Student: The target is a HicB-like antitoxin domain-containing protein, with this sequence: MKKLLIEVVLEKDRDGYFAYCPTLQGCYTQGKTYEAAIVAIKDAIRLHLDDRRATHQALPAPESISVTTLELAV

The starting binder is a nanobody, numbered sequentially along its chain: DVQLVESGGGLVQAGGSLRLSCAASGFTFSDYPMYWGRQAPGKGREWVSFIIGSGTATAYASSVKGRFTISRDNAKNTLYLQMNNLKPEDTALYYCAKQNGDETPGGWSWGQGTQVTVSS

A model of the two together, with the target as the first chain:
Amino acid sequence: MKKLLIEVVLEKDRDGYFAYCPTLQGCYTQGKTYEAAIVAIKDAIRLHLDDRRATHQALPAPESISVTTLELAV
Amino acid sequence: DVQLVESGGGLVQAGGSLRLSCAASGFTFSDYPMYWGRQAPGKGREWVSFIIGSGTATAYASSVKGRFTISRDNAKNTLYLQMNNLKPEDTALYYCAKQNGDETPGGWSWGQGTQVTVSS
């Protein structure tokens, strides 16, 4: 079927991986490992997308996504 | 069995405050991030707030940021939502939720909810 590009952010700290999808309101989760966090955020994304379809809301549809990480002295 | 039981809802005047509680059982509460959501009649679900298992990171919907505060007491297995400066548009059924983990794909546990009604 149609593929959707969607970005996720994972932030690791002492508690594990905090994961979220910036383009979907409320799409956050946590995993003990990177792999667990990826599984969890995919599931959360699917739930949010299903809810939007059920209420006839627009889905995000970017043509491309670029993400980069910068290290800054502060 | 996972059980999530909300309480603390009620009728309140605009500008007022309420504190919601979610009593959790049937799982190791501190291992799981927790969520508050709400649903007004005839509308889709709206995610309100999120807190990680340790309680050290939180997130809020823009419509409630600055007015609502999520917290948890892992010793009491209880999730909280402090709601201040309530508005009529905050009227909804409020529920807590958790993901069931890797072994139950697509699985979420939901409370039955507690009604919050804000009169003008």
């Amino acid at each position: 079927m149609k593929k959707l590009l969607i970005e996720v952010v994972l932030e690791k700290d002492r508690d594990g991986y905090f994961a979220y999808c910036p383009t979907l309101q409320g799409c956050y989760t946590q995993g003990k490992t990177y792999e667990a966090a990826i599984v969890a955020i995919k599931d959360a994304i699917r739930l949010h997308l299903d809810d939007r379809r059920a209420t006839h809301q627009a889905l995000p549809a970017p043509e491309s996504i670029s993400v980069t990480t910068l290290e800054l002295a502060v | 069995d996972v059980q999530l039981v909300e309480s603390g809802g009620g009728l309140v005047q605009a500008g007022g405050s309420l504190r919601l509680s979610c009593a959790a059982s049937g799982f190791t509460f501190s291992d799981y991030p927790m969520y508050w959501g709400r649903q007004a009649p005839g509308k889709g679900r709206e995610w309100v707030s999120f807190i990680i298992g340790s309680g050290t990171a939180t997130a809020y919907a823009s419509s409630v940021k600055g007015r609502f505060t999520i917290s948890r007491d892992n010793a009491k297995n209880t999730l909280y939502l402090q709601m201040n400066n309530l508005k009529p548009e905050d009227t909804a059924l409020y529920y807590c939720a958790k993901q069931n983990g890797d072994e139950t794909p697509g699985g979420w546990s939901w409370g039955q909810g507690t009604q919050v009604t804000v009169s003008s």

How does it sit?

Tutor: Its CDR1 and CDR2 lie against target strand residues F18, Y28, T29 and Q30, with CDR2 also reaching loop residue D15. CDR3 and framework residues R45, W47 and W110 meet the target's helical stretch from A40 to D51. All structures and effects of changes here come from prediction rather than measurement.

Student: Binder I52 rests on target Q30, while binder Q99 hydrogen-bonds to target T29, D43 and the A40 backbone. Can I52→T + Q99→L be regarded as beneficial?

Tutor: No, it is predicted to be detrimental. The mutant cannot be placed reliably. Leucine cannot form glutamine's side-chain hydrogen bonds, which may matter, but the changes are not separated.

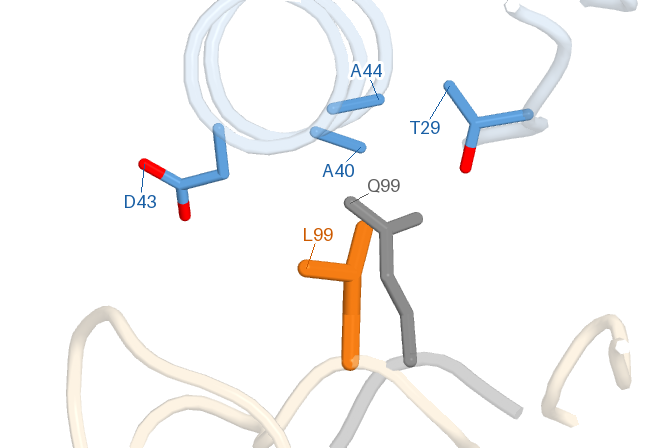
Q99→L near target T29, A40 and D43, with the old side chain gray, the new one orange and target residues blue. Only one of the repeated predictions is pictured each time, with dashes for its possible hydrogen bonds; the text goes by what most predictions agree on, which may be fewer bonds.

Student: A57 in CDR2 has no lasting target contact. Does A57→R improve complementarity?

Tutor: Yes, predicted binding improves, and this becomes the working design. Arginine forms salt bridges with target E11 and D13 and lies against F18. Its length and positive charge seem to suit an acidic patch beyond alanine's reach.

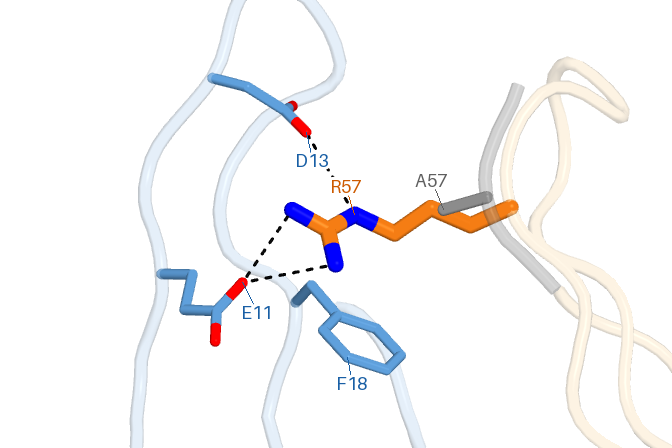
A57→R beside target E11, D13 and F18.

Student: Next to that arginine, binder T56 hydrogen-bonds to target D15. Which binds more tightly, T56→H + R57→Q or the working design?

Tutor: The working design, by prediction. Histidine only grazes target R14 and D15, while glutamine keeps F18 without the salt bridges. Either polar loss could contribute.

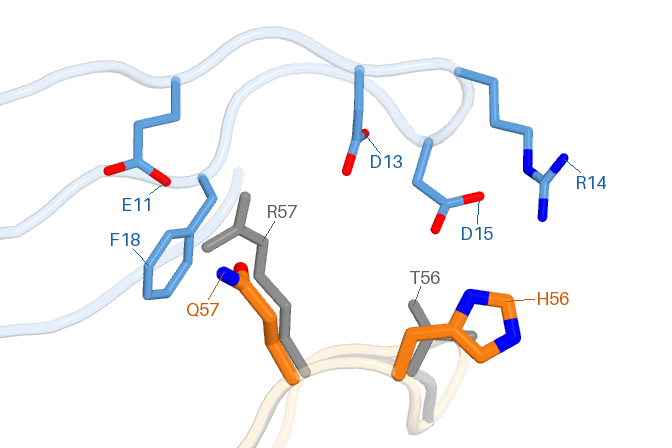
T56→H + R57→Q with target E11, D13, R14, D15 and F18.

Student: F50 in CDR2 sits against target F18, Y28 and T29. Does F50→V bring stronger binding?

Tutor: No, modelled binding weakens. Valine reaches only Y28. CDR1 gains some contacts, but others go, including binder R45's salt bridge to target D51. The smaller side chain probably underfills this aromatic site.

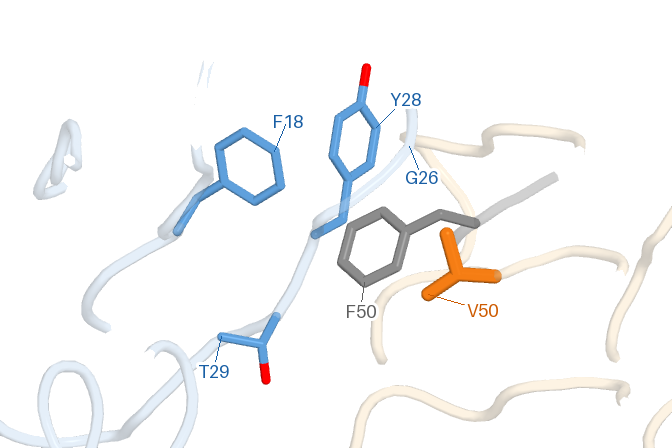
F50→V facing target F18, Y28 and T29.

Student: In the working design's CDR3, Q99 bonds to target T29 and the A40 backbone, and W108 covers target A44 and L47. Is Q99→Y + W108→F better, worse or equivalent?

Tutor: A worse binder, as computed. Tyrosine touches A40 and hydrogen-bonds to D43, while phenylalanine retains A44 and L47. Losing glutamine's bonds is a plausible cause.

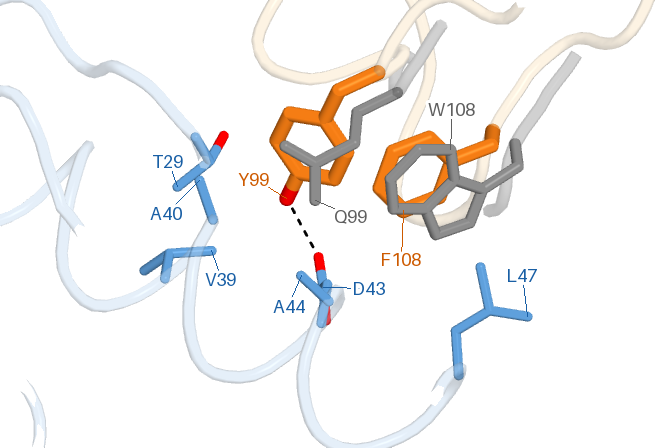
Q99→Y + W108→F among target T29, A40, D43, A44 and L47.

Student: Can Q99→Y alone, replacing that same partner of target T29 and A40, be considered beneficial?

Tutor: No, it is predicted to be detrimental by itself. Tyrosine again meets A40 and bonds to D43, but apparently cannot replace glutamine's link between strand and helix.

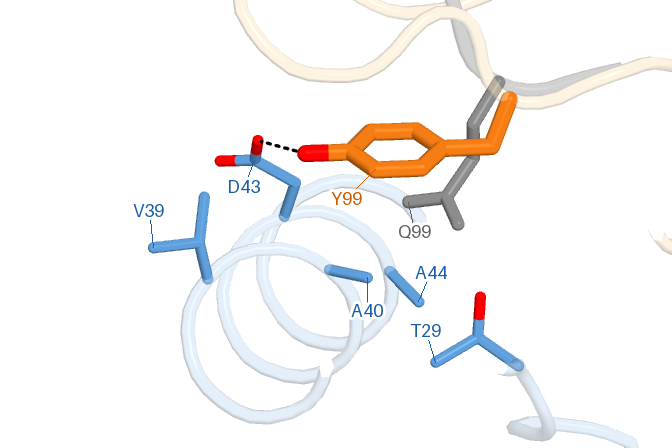
Q99→Y near target T29, A40 and D43.

Student: G106 in CDR3 has no regular partner, while binder W108 contacts target A44 and L47. Does G106→Y + W108→M improve the fit?

Tutor: No, predicted binding worsens. Tyrosine reaches target D43 and L47, but methionine keeps only L47. Binder W110 loses its contact and R45 its salt bridge. The added ring may not repay these losses along the helix.

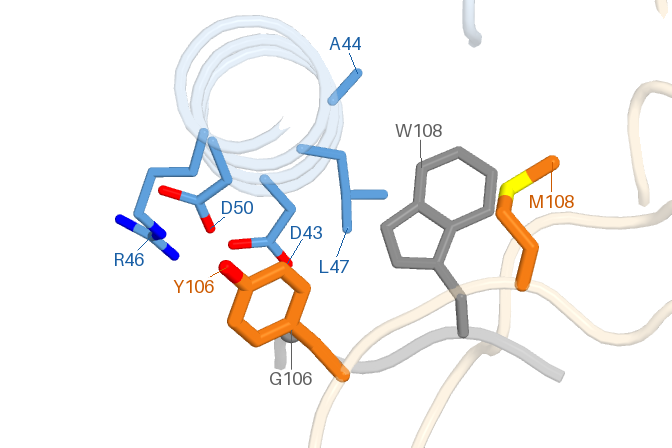
G106→Y + W108→M beside target D43, A44 and L47.

Student: Binder I52 leans on target Q30. Compare I52→S with the working design: which binds more tightly?

Tutor: Neither; the predictions look equivalent, so I52 stays. Serine hardly reaches Q30, suggesting that isoleucine's packing there contributes little.

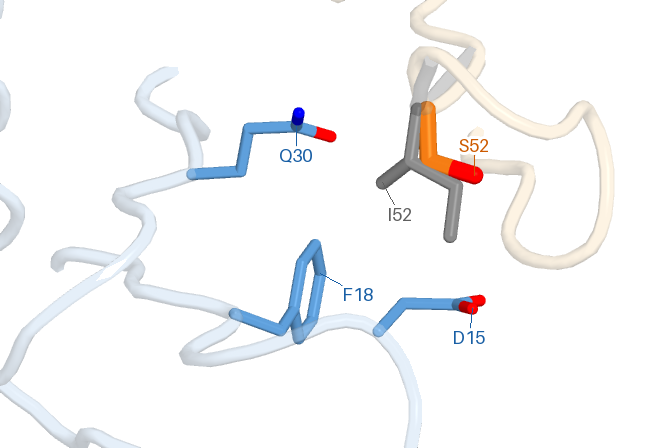
I52→S with target D15, F18 and Q30.

Student: Binder Q99 links target T29 and A40, and binder W108 meets target A44 and L47. Does Q99→R + W108→M strengthen binding?

Tutor: No, binding is expected to weaken. Arginine forms a salt bridge with target D43 and touches A44, but glutamine's bonds vanish. Methionine only skims L47, which binder W110 no longer contacts. The new charge pair seems insufficient compensation.

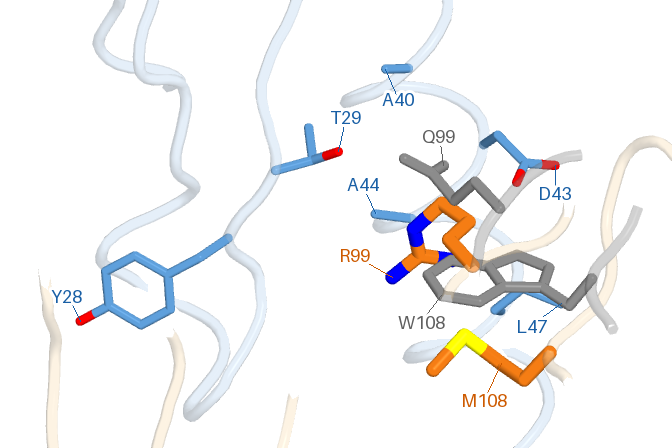
Q99→R + W108→M around target T29, D43, A44 and L47.

Student: P33 in CDR1 touches target Q30, and binder F50 meets target F18, Y28 and T29. How would you evaluate P33→L + F50→Y?

Tutor: A far worse predicted binder, with no dependable placement from which to read contacts. Both side chains grow, so crowding is possible, but neither can be singled out.

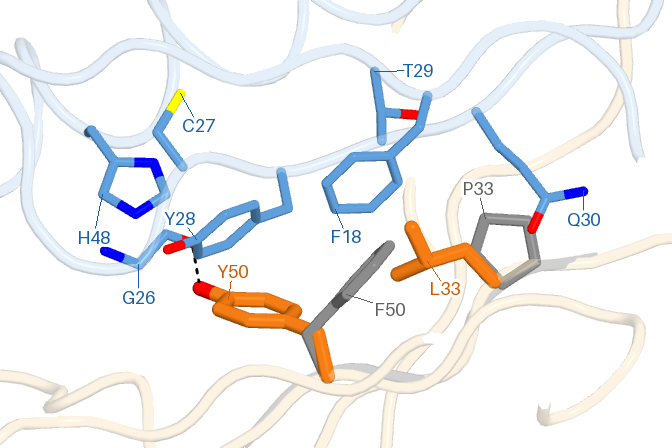
P33→L + F50→Y facing target F18, Y28, T29 and Q30.

Student: Binder R57 pairs with target E11 and D13 and rests on F18. Does R57→H benefit engagement?

Tutor: No, it is computed to be detrimental. Histidine keeps F18 but neither salt bridge. It is shorter and mostly neutral, which suggests that reach and charge are what count here.

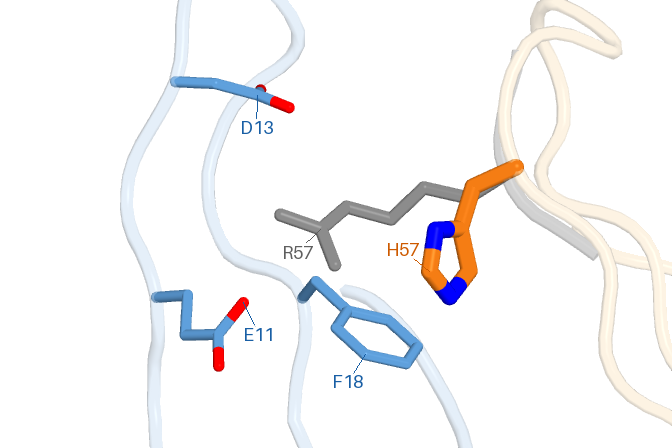
R57→H beside target E11, D13 and F18.

Student: Binder G53 makes a backbone hydrogen bond to target Q30, and R57 holds the acidic patch. Does G53→Y + R57→P improve complementarity?

Tutor: No, modelled binding worsens. Tyrosine preserves the backbone bond and adds packing against target Q30 and K32, but proline has no stable partner. Losing arginine's contacts probably outweighs that gain.

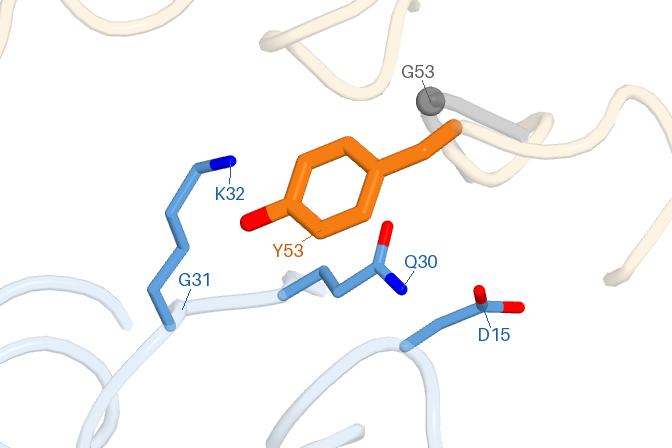
G53→Y near target Q30 and K32.

Student: In CDR2, T56 bonds to target D15 and A59 touches target Y28. Which binds more tightly, T56→K + A59→V or the working design?

Tutor: The mutant, by prediction, and both changes are carried forward. Valine contacts target F18 as well as Y28, while lysine merely brushes D15. Fuller hydrophobic packing may explain it, though positive charge near the acidic loop could also help.

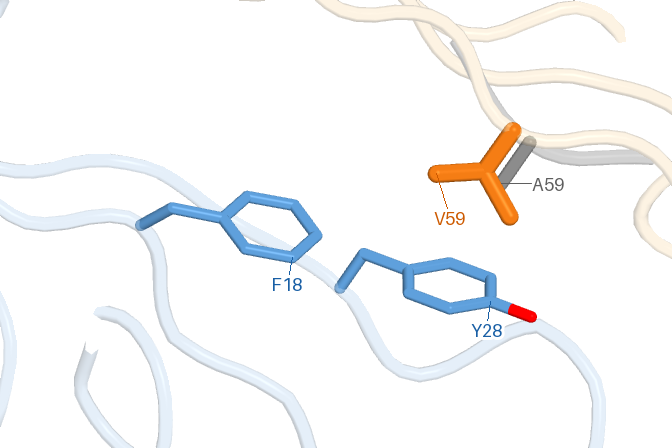
A59→V with target F18 and Y28.

Student: Binder P33 rests on target Q30, and binder S54 hydrogen-bonds to target D15. Does P33→D + S54→K give stronger binding?

Tutor: No, predicted binding weakens. Both new residues nearly lose those partners. Binder G53's backbone bond also goes, as does a salt bridge the working design makes from binder D31 to target K32. The compact originals seem to fit better.

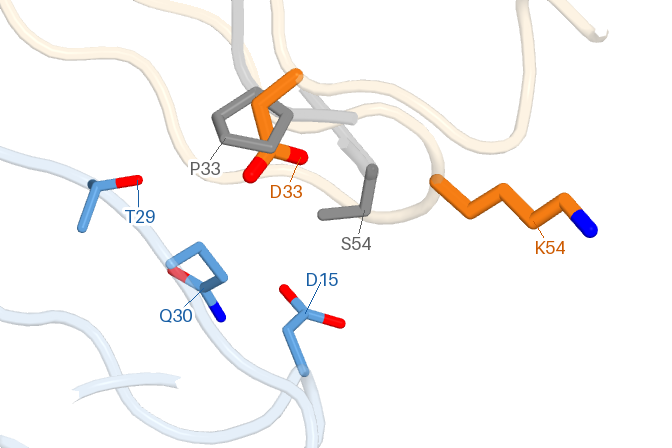
P33→D + S54→K near target D15, T29 and Q30.

Student: Binder F50 and V59 share target F18 and Y28, with F50 also touching T29. Is F50→W + V59→L better, worse or equivalent?

Tutor: Far worse in predicted binding. Both keep their partners, so their own contacts do not explain the drop. Binder I52 and S54 lose target D15, and binder D31 its salt bridge, perhaps because extra bulk displaces the loops.

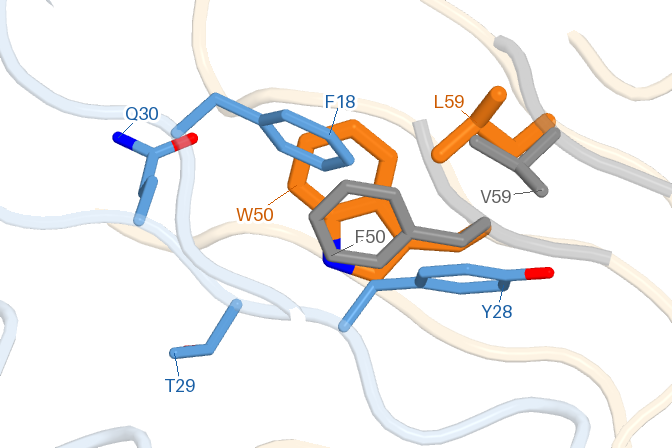
F50→W + V59→L against target F18, Y28 and T29.

Student: Binder G53 bonds through its backbone to target Q30, and G107 in CDR3 scarcely meets target D43. Can G53→T + G107→R be regarded as beneficial?

Tutor: Yes, it is predicted to be beneficial, and both join the working design. Threonine keeps the backbone bond, while arginine lies along target D43 and R46, forming a salt bridge with D43. That may outweigh R46's nearby positive charge and the loss of binder D31's salt bridge, although neither change is isolated.

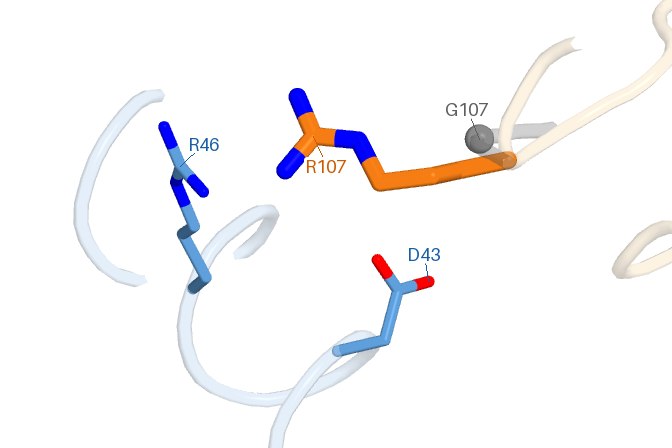
G107→R beside target D43 and R46.

Student: Binder F50 covers target F18, Y28 and T29, and binder S54 bonds to target D15. Does F50→G + S54→G improve the interface?

Tutor: No, computed binding worsens greatly, and the mutant's position is uncertain. Removing both side chains presumably sacrifices packing and a hydrogen bond, and may loosen CDR2.

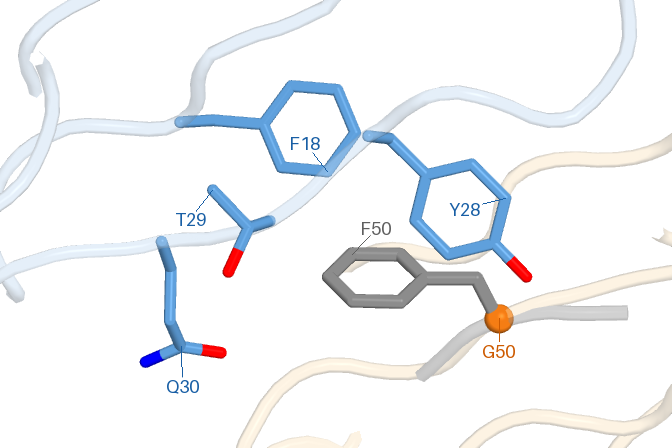
F50→G facing target F18, Y28 and T29.

Student: Binder Q99 now bonds to target T29, D43 and the A40 backbone, while binder W108 bonds to D43 and covers A44 and L47. Which binds more tightly, Q99→H + W108→I or the working design?

Tutor: The working design, by a large predicted margin. Histidine touches target V39 and A40 but bonds only to D43, and isoleucine keeps just L47. Binder D31 regains its salt bridge, which apparently cannot offset the lost hydrogen bonds and ring surface.

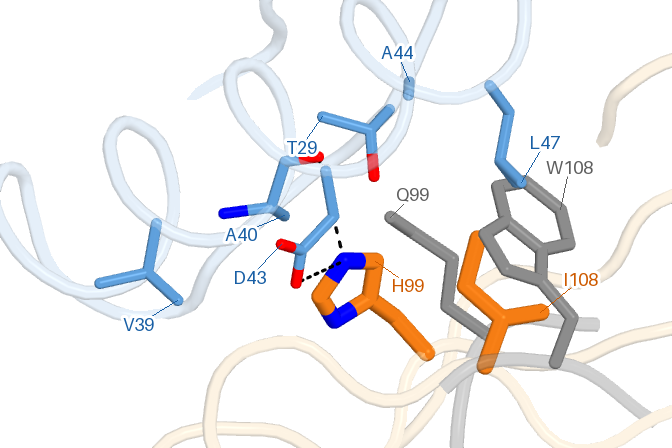
Q99→H + W108→I among target T29, V39, A40, D43, A44 and L47.

Student: Which design is best overall?

Tutor: The one carrying G53→T + T56→K + A57→R + A59→V + G107→R. It is predicted to bind far better than the start, with moderate confidence in its interface. Its sequence is: DVQLVESGGGLVQAGGSLRLSCAASGFTFSDYPMYWGRQAPGKGREWVSFIITSGKRTVYASSVKGRFTISRDNAKNTLYLQMNNLKPEDTALYYCAKQNGDETPGRWSWGQGTQVTVSS

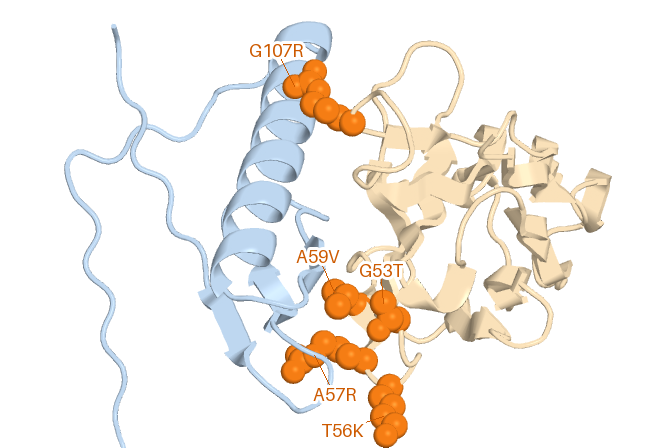
The whole final complex, with the target pale blue, the binder pale orange and side chains that differ from the start as orange spheres.

Student: What does this target want from a binder?

Tutor: The predictions favor closely sized hydrophobic packing against target F18 and Y28, with phenylalanine at binder position 50 and valine at 59. They favor arginine at 57 for target E11 and D13, glutamine at 99 to link strand and helix, and tryptophan at 108 over target A44 and L47. Arginine at 107 appears to suit target D43, though it, V59 and W108 are judged only through paired changes.

Around these, the favored design keeps compact P33 and S54, the hydrogen bonds of Y35 and W47, and R45's salt bridge, while position 52 tolerates serine. The predictions argue against shrinking F50, probably against enlarging it, and against removing R57's charge or trading Q99's hydrogen bonds for bulk.